A binder for this glutaredoxin from Natranaeroarchaeum faced a mixed chemical problem. The site set nonpolar side chains, including prolines, a phenylalanine and a methionine, among acidic and basic ones. Covering the nonpolar surface meant also finding partners for the nearby charges, or leaving them access to water.

Target sequence: MSDPSITVYRLQACPFCERVIRTLDDLDLDYRSRFVEPMHSDRNVVKRVSGKRSVPALVDERTGVTMSESANIVEYLEGMYGGDT

Starting binder, a 93-residue minibinder: SRRKRKKAWLKRQARTMKAEFKKQARKARRLGLPDLEKAYTKGIKALDKLLKELDDLDDDDDDDDEFEDEAMAKLETIWPNVMNANDAYDLNQ

Predicted starting complex, target first:
Amino acid sequence: MSDPSITVYRLQACPFCERVIRTLDDLDLDYRSRFVEPMHSDRNVVKRVSGKRSVPALVDERTGVTMSESANIVEYLEGMYGGDT
Amino acid sequence: SRRKRKKAWLKRQARTMKAEFKKQARKARRLGLPDLEKAYTKGIKALDKLLKELDDLDDDDDDDDEFEDEAMAKLETIWPNVMNANDAYDLNQ
Repeated sequence: MSDPSITVYRLQACPFCERVIRTLDDLDLDYRSRFVEPMHSDRNVVKRVSGKRSVPALVDERTGVTMSESANIVEYLEGMYGGDT
Repeated sequence: SRRKRKKAWLKRQARTMKAEFKKQARKARRLGLPDLEKAYTKGIKALDKLLKELDDLDDDDDDDDEFEDEAMAKLETIWPNVMNANDAYDLNQ
């Protein structure tokens, strides 16, 4: 078992997080989910990593990209790993 | 079928969100945060209404993809309206 290069910080039951996860699954990408609790102190790790406490947040260690906002993340994943070819 | 899966999926998302809101409402009550508890309770009420609307649609209009898109948009509105209340409460900052 190798460590995935992609980590998604997420909240339980978050529909925007589910959009990101669905995109990762559709692209057949390995990833790690890190679930946080919604209170401020439990989101400090997200702020350290992404600069914002918002979820979903994605870290891609292969590319060095860190980003927030589900729409941006989906666009990034499809652009970086998607293939119409 | 794909339509059957989408409707079932929407209901599952609403129920999962409701269960999480119930959990967080209980936590907010334990922590003495009544405005946060109220935000979660309001979200639960909105989710119950959405679940009823999804059930009513099944009887009359199986092919109404527009309403299913509207239901998804309602889930995506309910979530941040409720979860933004957490930004006002910071016990360990």

All structures and binding effects here were computed rather than measured, and may be mistaken.

In the starting model, the binder's first and third helices lay against the target's L11 to R19 stretch and its E37 to R43 stretch. Each variant was built on, and compared with, the current lead, meaning the best design up to that point. Replacements always refer to the binder, and because they came in pairs, their individual effects could only be inferred.

## Variant 1: W79Y+N86L

Both positions lay in the third helix, where W79 spanned the target's L11, A13, C14, P15 and F16, and N86 rested on its P38. The variant was predicted to bind far less tightly than the starting design. Y79 reached only the target's C14 and P15, while L86 touched its P38 and M39. Tyrosine's single ring probably covered too little of the patch that tryptophan had filled.

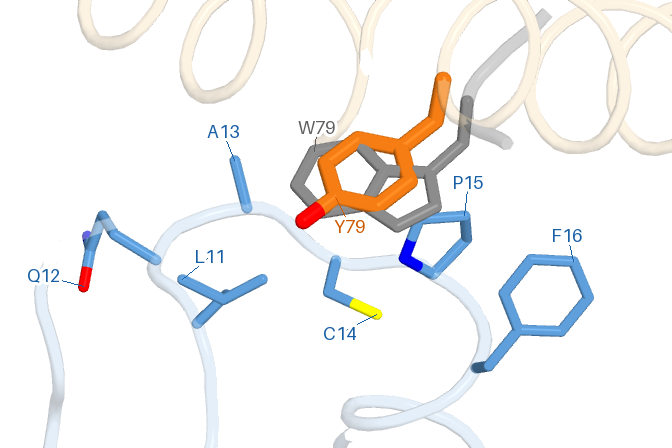
W79Y beside target residues L11 to F16, with the old side chain gray, the new one orange and the target's residues blue. Only one of the repeated predictions is pictured each time, with dashes for its possible hydrogen bonds; a bond that most other predictions lack is treated as absent in the text.

## Variant 2: M17F+L91Y

M17, in the first helix, lay against the target's P15, while L91, in the tail, had no steady contact. The predicted binding outlook was negative. F17 touched the target's A13, C14 and P15, and Y91 found its M39. Nearby, the binder's F21 took over the target's A13 from T16, and M83 moved from the target's P38 to L11. The rigid ring may have disturbed its neighbours, though the contacts did not clearly explain the decline.

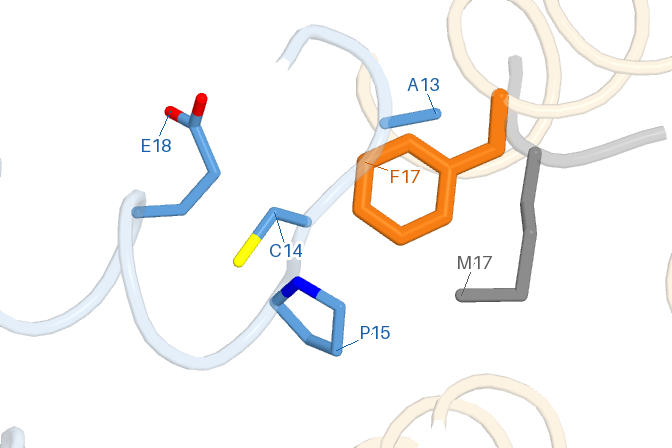
M17F with the target's A13, C14, P15 and E18.

## Variant 3: E68D+Y89V

E68, in the third helix, had no lasting contact, and Y89, in the tail, leaned on the target's M39. With these replacements, binding was expected to improve, and the variant became the current lead. D68 stayed clear of the target, V89 only grazed its M39 and H40, and the binder's D90 lost its hold on that histidine. The contacts offered no explanation for the gain.

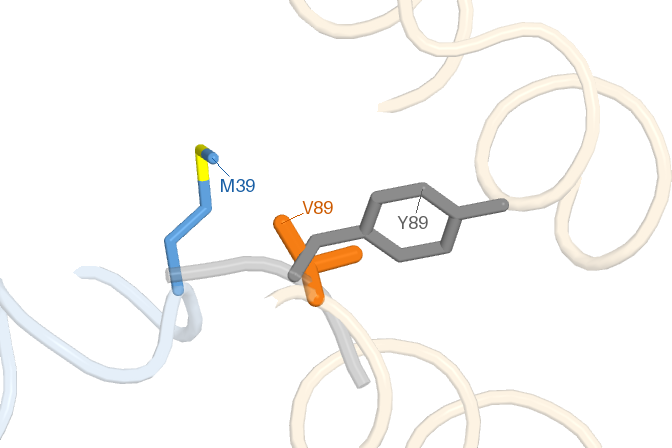
Y89V with the target's M39.

## Variant 4: T16N+W79Y

T16, in the first helix, sat against the target's A13, and W79 covered its L11 and A13 through F16. Compared with the current lead, the pair was predicted to reduce affinity greatly. N16 hardly reached the target's A13, and Y79 gave up its L11 and F16. Tyrosine had again missed both of these large nonpolar side chains, suggesting that the breadth of the indole ring mattered.

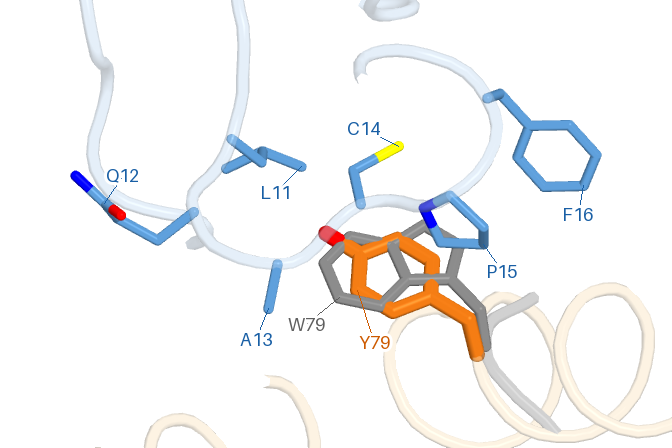
W79Y with the target's L11 to F16.

## Variant 5: Q13R+N86L

Q13, in the first helix, brushed the target's E18, and N86 now touched both its P38 and M39. The computed effect on binding was strongly unfavorable. R13 settled against the target's E18, but L86 kept only P38, with which the binder's M83 lost contact. A branched leucine may have fitted this target loop poorly, although the arginine could not yet be cleared of blame.

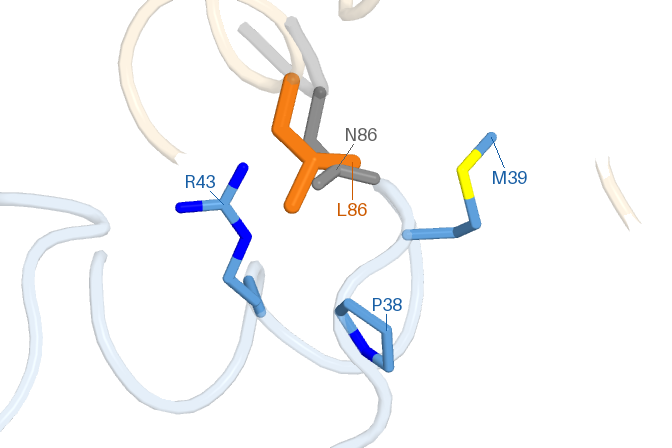
N86L with the target's P38, M39 and R43.

## Variant 6: W79Y+N86L

The first pair returned on the current lead, where W79 covered the target's L11 and A13 through F16, and N86 its P38 and M39. Swapped in, it severely impaired predicted binding. The complex could not be modelled with confidence, so no new contacts could be read. The revised lead evidently did nothing to rescue this pair.

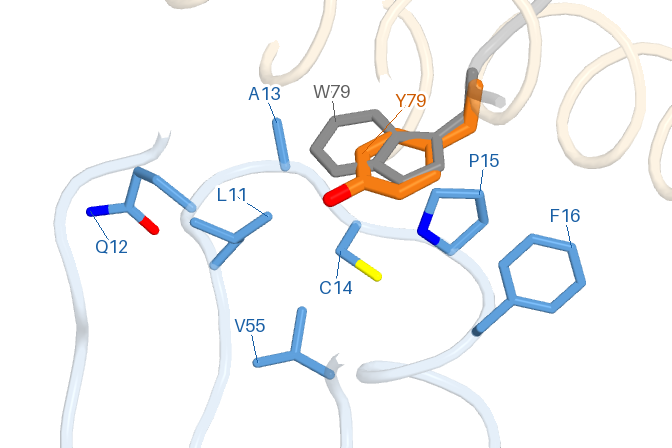
W79Y with the target's L11 to F16 and V55.

## Variant 7: L36S+D87E

L36, in the second helix, just reached the target's M39, and D87, in the third, formed a salt bridge with its R43. This variant was predicted to bind much more weakly than the current lead. No reliable placement emerged. Glutamate kept the charge but added a methylene, which may have misplaced the carboxylate; serine could also have loosened the binder's own core.

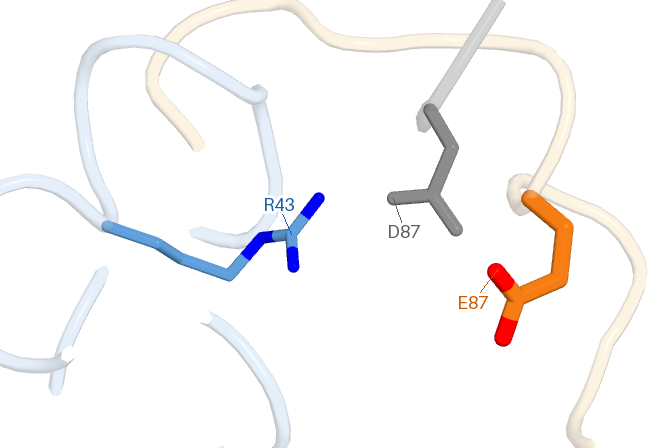
D87E with the target's R43, the variant laid onto the earlier design's pose.

## Variant 8: W79R+L91M

W79 lay across the patch around the target's C14, and L91 by now touched its M39. The computed outlook for binding was strongly negative. The binder's position was left uncertain. Arginine probably served badly on this nonpolar surface, where its charge would lose water without gaining an obvious partner.

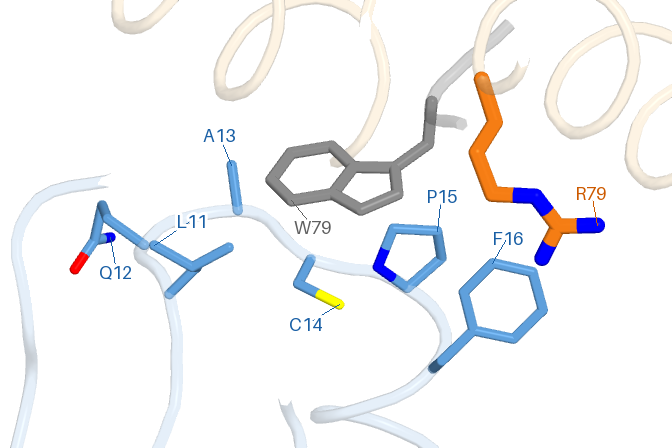
W79R with the target's L11 to F16, the variant laid onto the earlier design's pose.

## Variant 9: Q13R+P80M

Q13 skimmed the target's E18, and P80, in the third helix, made only glancing contact with its F16. Making both replacements was expected to improve binding, and this became the current lead. R13 formed a salt bridge with the target's E18, and M80 packed against its F16. The binder's W9 reached the target's R22, and D90 touched H40 and hydrogen-bonded to the S41 backbone, while T16 left A13.

Methionine plausibly offered the aromatic ring more surface, and removing proline may have steadied the helix. Arginine at 13 was evidently tolerable, which shifted suspicion in variant 5 toward N86L.

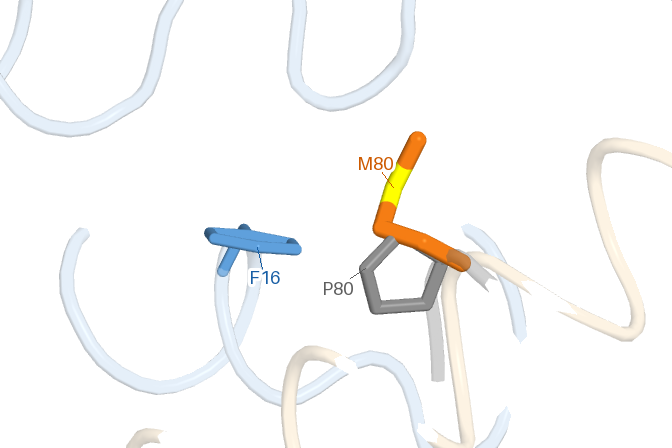
P80M with the target's F16.

## Variant 10: W79R+M83F

W79 covered the patch around the target's C14, and M83, one helical turn along, bridged its L11 and P38. Relative to the current lead, affinity was predicted to fall sharply. The model gave no trustworthy arrangement. Since arginine at 79 had already accompanied such a loss, little could be learned about phenylalanine at 83.

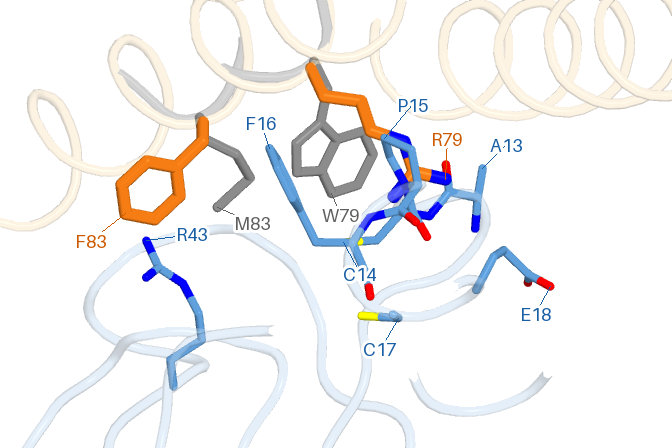
W79R+M83F with the target's A13 to E18 and R43, the variant laid onto the earlier design's pose.

## Variant 11: K23R+E76D

K23, in the first helix, had no steady partner. E76, in the third, touched the target's P15 and F16 and paired with its R19. The modelled effect on binding was favorable, and the variant became the current lead. R23 formed a salt bridge with the target's E37, while D76 kept R19 and F16 but released P15; the binder's W9 also left the target's R22. Arginine's longer reach and broad charged group may have supplied the gain, though the shorter acid could have contributed.

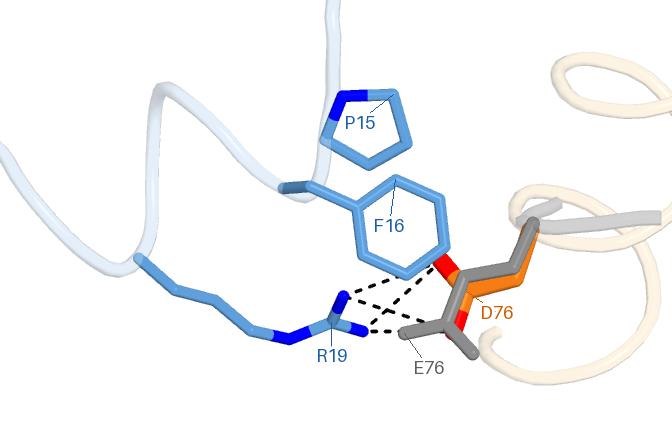
E76D with the target's P15, F16 and R19.

## Variant 12: E66A+N86L

E66, in the third helix, made no regular contact. N86 lay on the target's P38 and M39 and now hydrogen-bonded to the M39 backbone. Introduced into the current lead, the pair impaired predicted binding. A66 remained out of contact, L86 kept the packing without the hydrogen bond, and the binder's M83 again lost the target's P38. Leucine's size and lack of an amide were the likeliest causes.

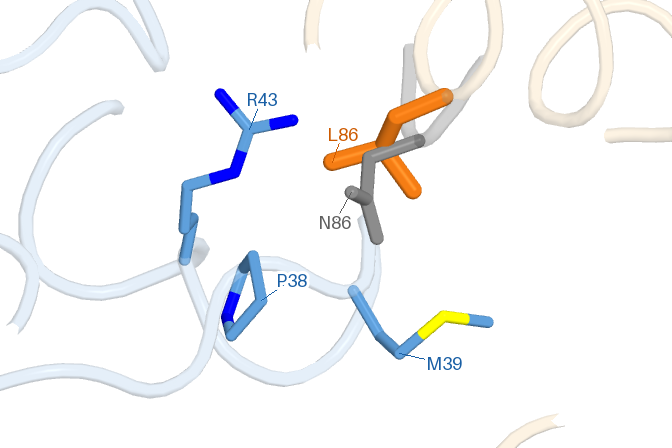
N86L with the target's P38, M39 and R43.

## Variant 13: R23A+D87E

R23 and D87 formed salt bridges with the target's E37 and R43, respectively. The variant was predicted to hold the target far less tightly than the current lead. Its docking was too uncertain to interpret. Alanine could not pair with an acid, and glutamate at 87 had featured in a large loss before, so either might have been responsible.

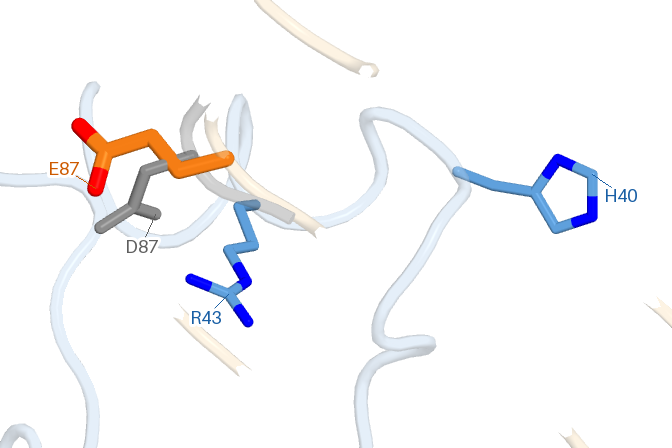
D87E with the target's H40 and R43.

## Variant 14: Y40M+N86M

The binder's Y40, in the second helix, grazed the target's P38, while N86 held its P38 and M39, backbone hydrogen bond included. The predicted outlook was decidedly negative. The binder's M40 made no steady contact, and M86 packed without the hydrogen bond. The binder's L33 left the target's M39, and its E20 came close to the like-charged E37, although R13 regained a salt bridge to E18 and T16 returned to A13. As with leucine, nonpolar bulk seemed a poor substitute for asparagine, but losing the tyrosine may also have unsettled the fold.

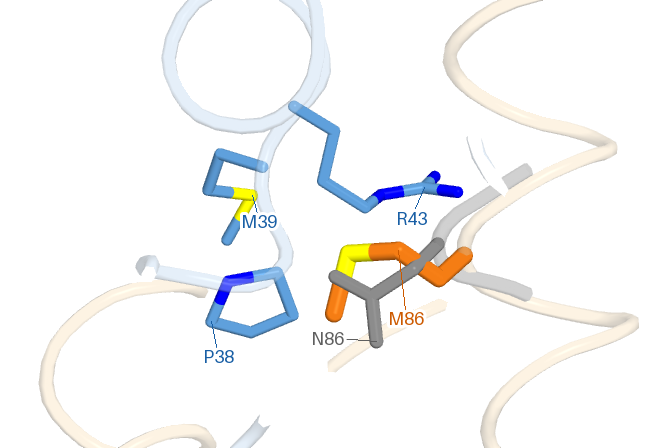
N86M with the target's P38, M39 and R43.

## Variant 15: M17F+D87S

M17 rested on the target's P15, and D87 paired with its R43. With both replaced, binding was expected to be badly compromised. No dependable model of the complex resulted. Serine removed the charge needed for the salt bridge, which may explain why this decline exceeded the earlier one involving M17F.

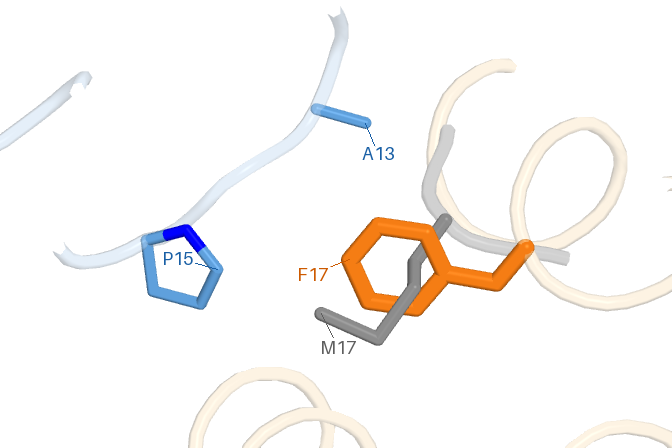
M17F with the target's A13 and P15.

## Variant 16: K27N+W79L

K27, in the first helix, formed salt bridges with the target's E37 and D42, and W79 still covered its nonpolar patch. Against the current lead, the pair was predicted to reduce affinity steeply. The binding geometry remained unresolved. Asparagine lacked lysine's charge and reach, and leucine, though nonpolar, was probably too small to stand in for tryptophan.

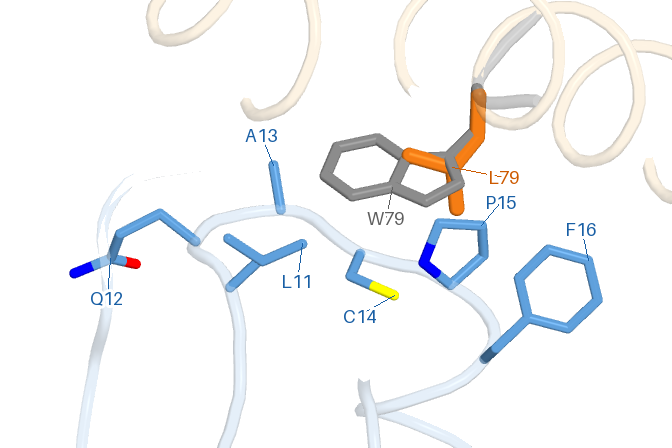
W79L with the target's L11 to F16, the variant laid onto the earlier design's pose.

## Variant 17: Q24N+V89D

Q24, in the first helix, hydrogen-bonded to the target's E37 and lay against its P38, while V89 lightly touched its M39. The computed effect on binding was highly unfavorable. The binder could not be placed with confidence. The shorter amide may have fallen short of the glutamate, and aspartate may have been unwelcome beside the methionine.

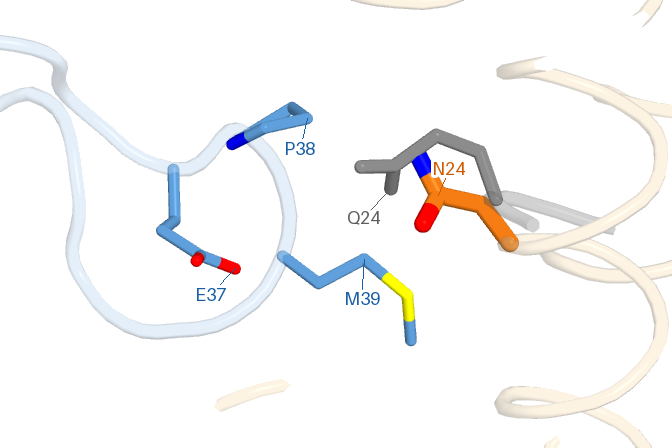
Q24N with the target's E37, P38 and M39.

## Variant 18: R13K+Q24R

R13 lay against the target's E18, and Q24 engaged its E37 and P38. Placed in the current lead, the pair greatly impaired predicted binding. K13 formed a salt bridge with the target's E18, while R24 kept P38 but traded E37 for the Q12 backbone. The binder's R23 lost the target's E37, K27 lost D42 and M83 lost P38, despite new contacts from N86, D87 and D90 around the target's P38 and H40. Another long cation between R23 and K27 probably disrupted their charge network.

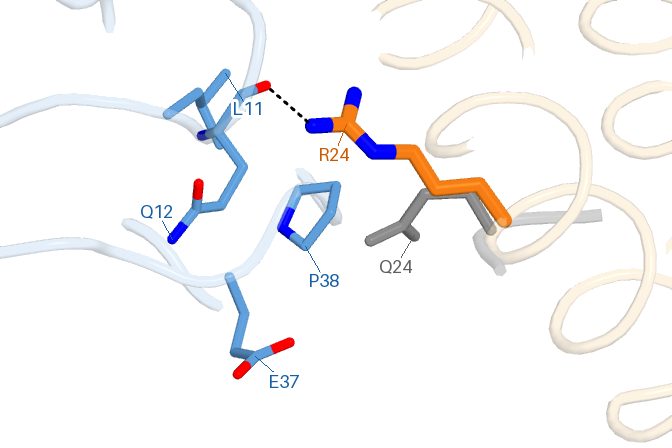
Q24R with the target's L11, Q12, E37 and P38.

## What the target wanted

The best design was variant 11, carrying Q13R+K23R+E68D+E76D+P80M+Y89V. It was predicted to bind far better than the start, with a confidently modelled interface.

Final sequence: SRRKRKKAWLKRRARTMKAEFKRQARKARRLGLPDLEKAYTKGIKALDKLLKELDDLDDDDDDDDEFDDEAMAKLDTIWMNVMNANDAVDLNQ

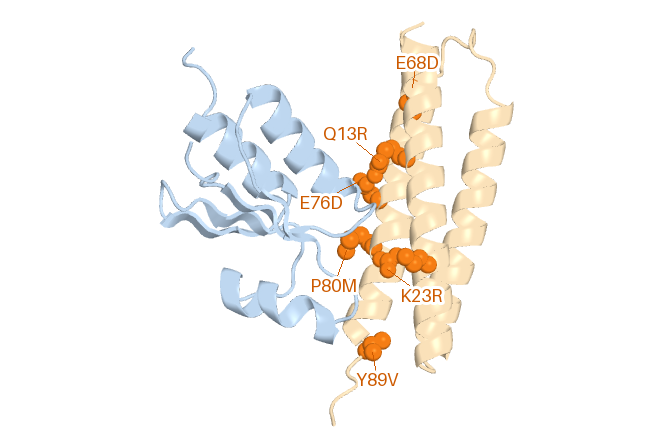
The whole final complex, with the target pale blue, the binder pale orange and side chains that differ from the start as orange spheres.

The predictions favored a broad tryptophan at binder position 79, covering the target's L11 and A13 through F16. Flexible methionines surrounded it: M17 on the target's P15, M80 on F16, and M83 between L11 and P38. The binder's L31 and L33 covered the target's M39.

Around that core, the models favored polar side chains of the right length. The binder's R23, Q24 and K27 converged on the target's E37, with K27 also reaching D42. Aspartates at 76 and 87 met the target's R19 and R43, arginine at 13 lay against E18, and asparagine at 86 bonded to the M39 backbone.

With the caution that no replacement was tested alone, the predictions argued against tyrosine, leucine or arginine at 79, phenylalanine at 17, nonpolar bulk at 86, a longer or neutral residue at 87, and a shorter or charged one at 24. They favored keeping these side chains while adding nonpolar contact and complementary charge around them.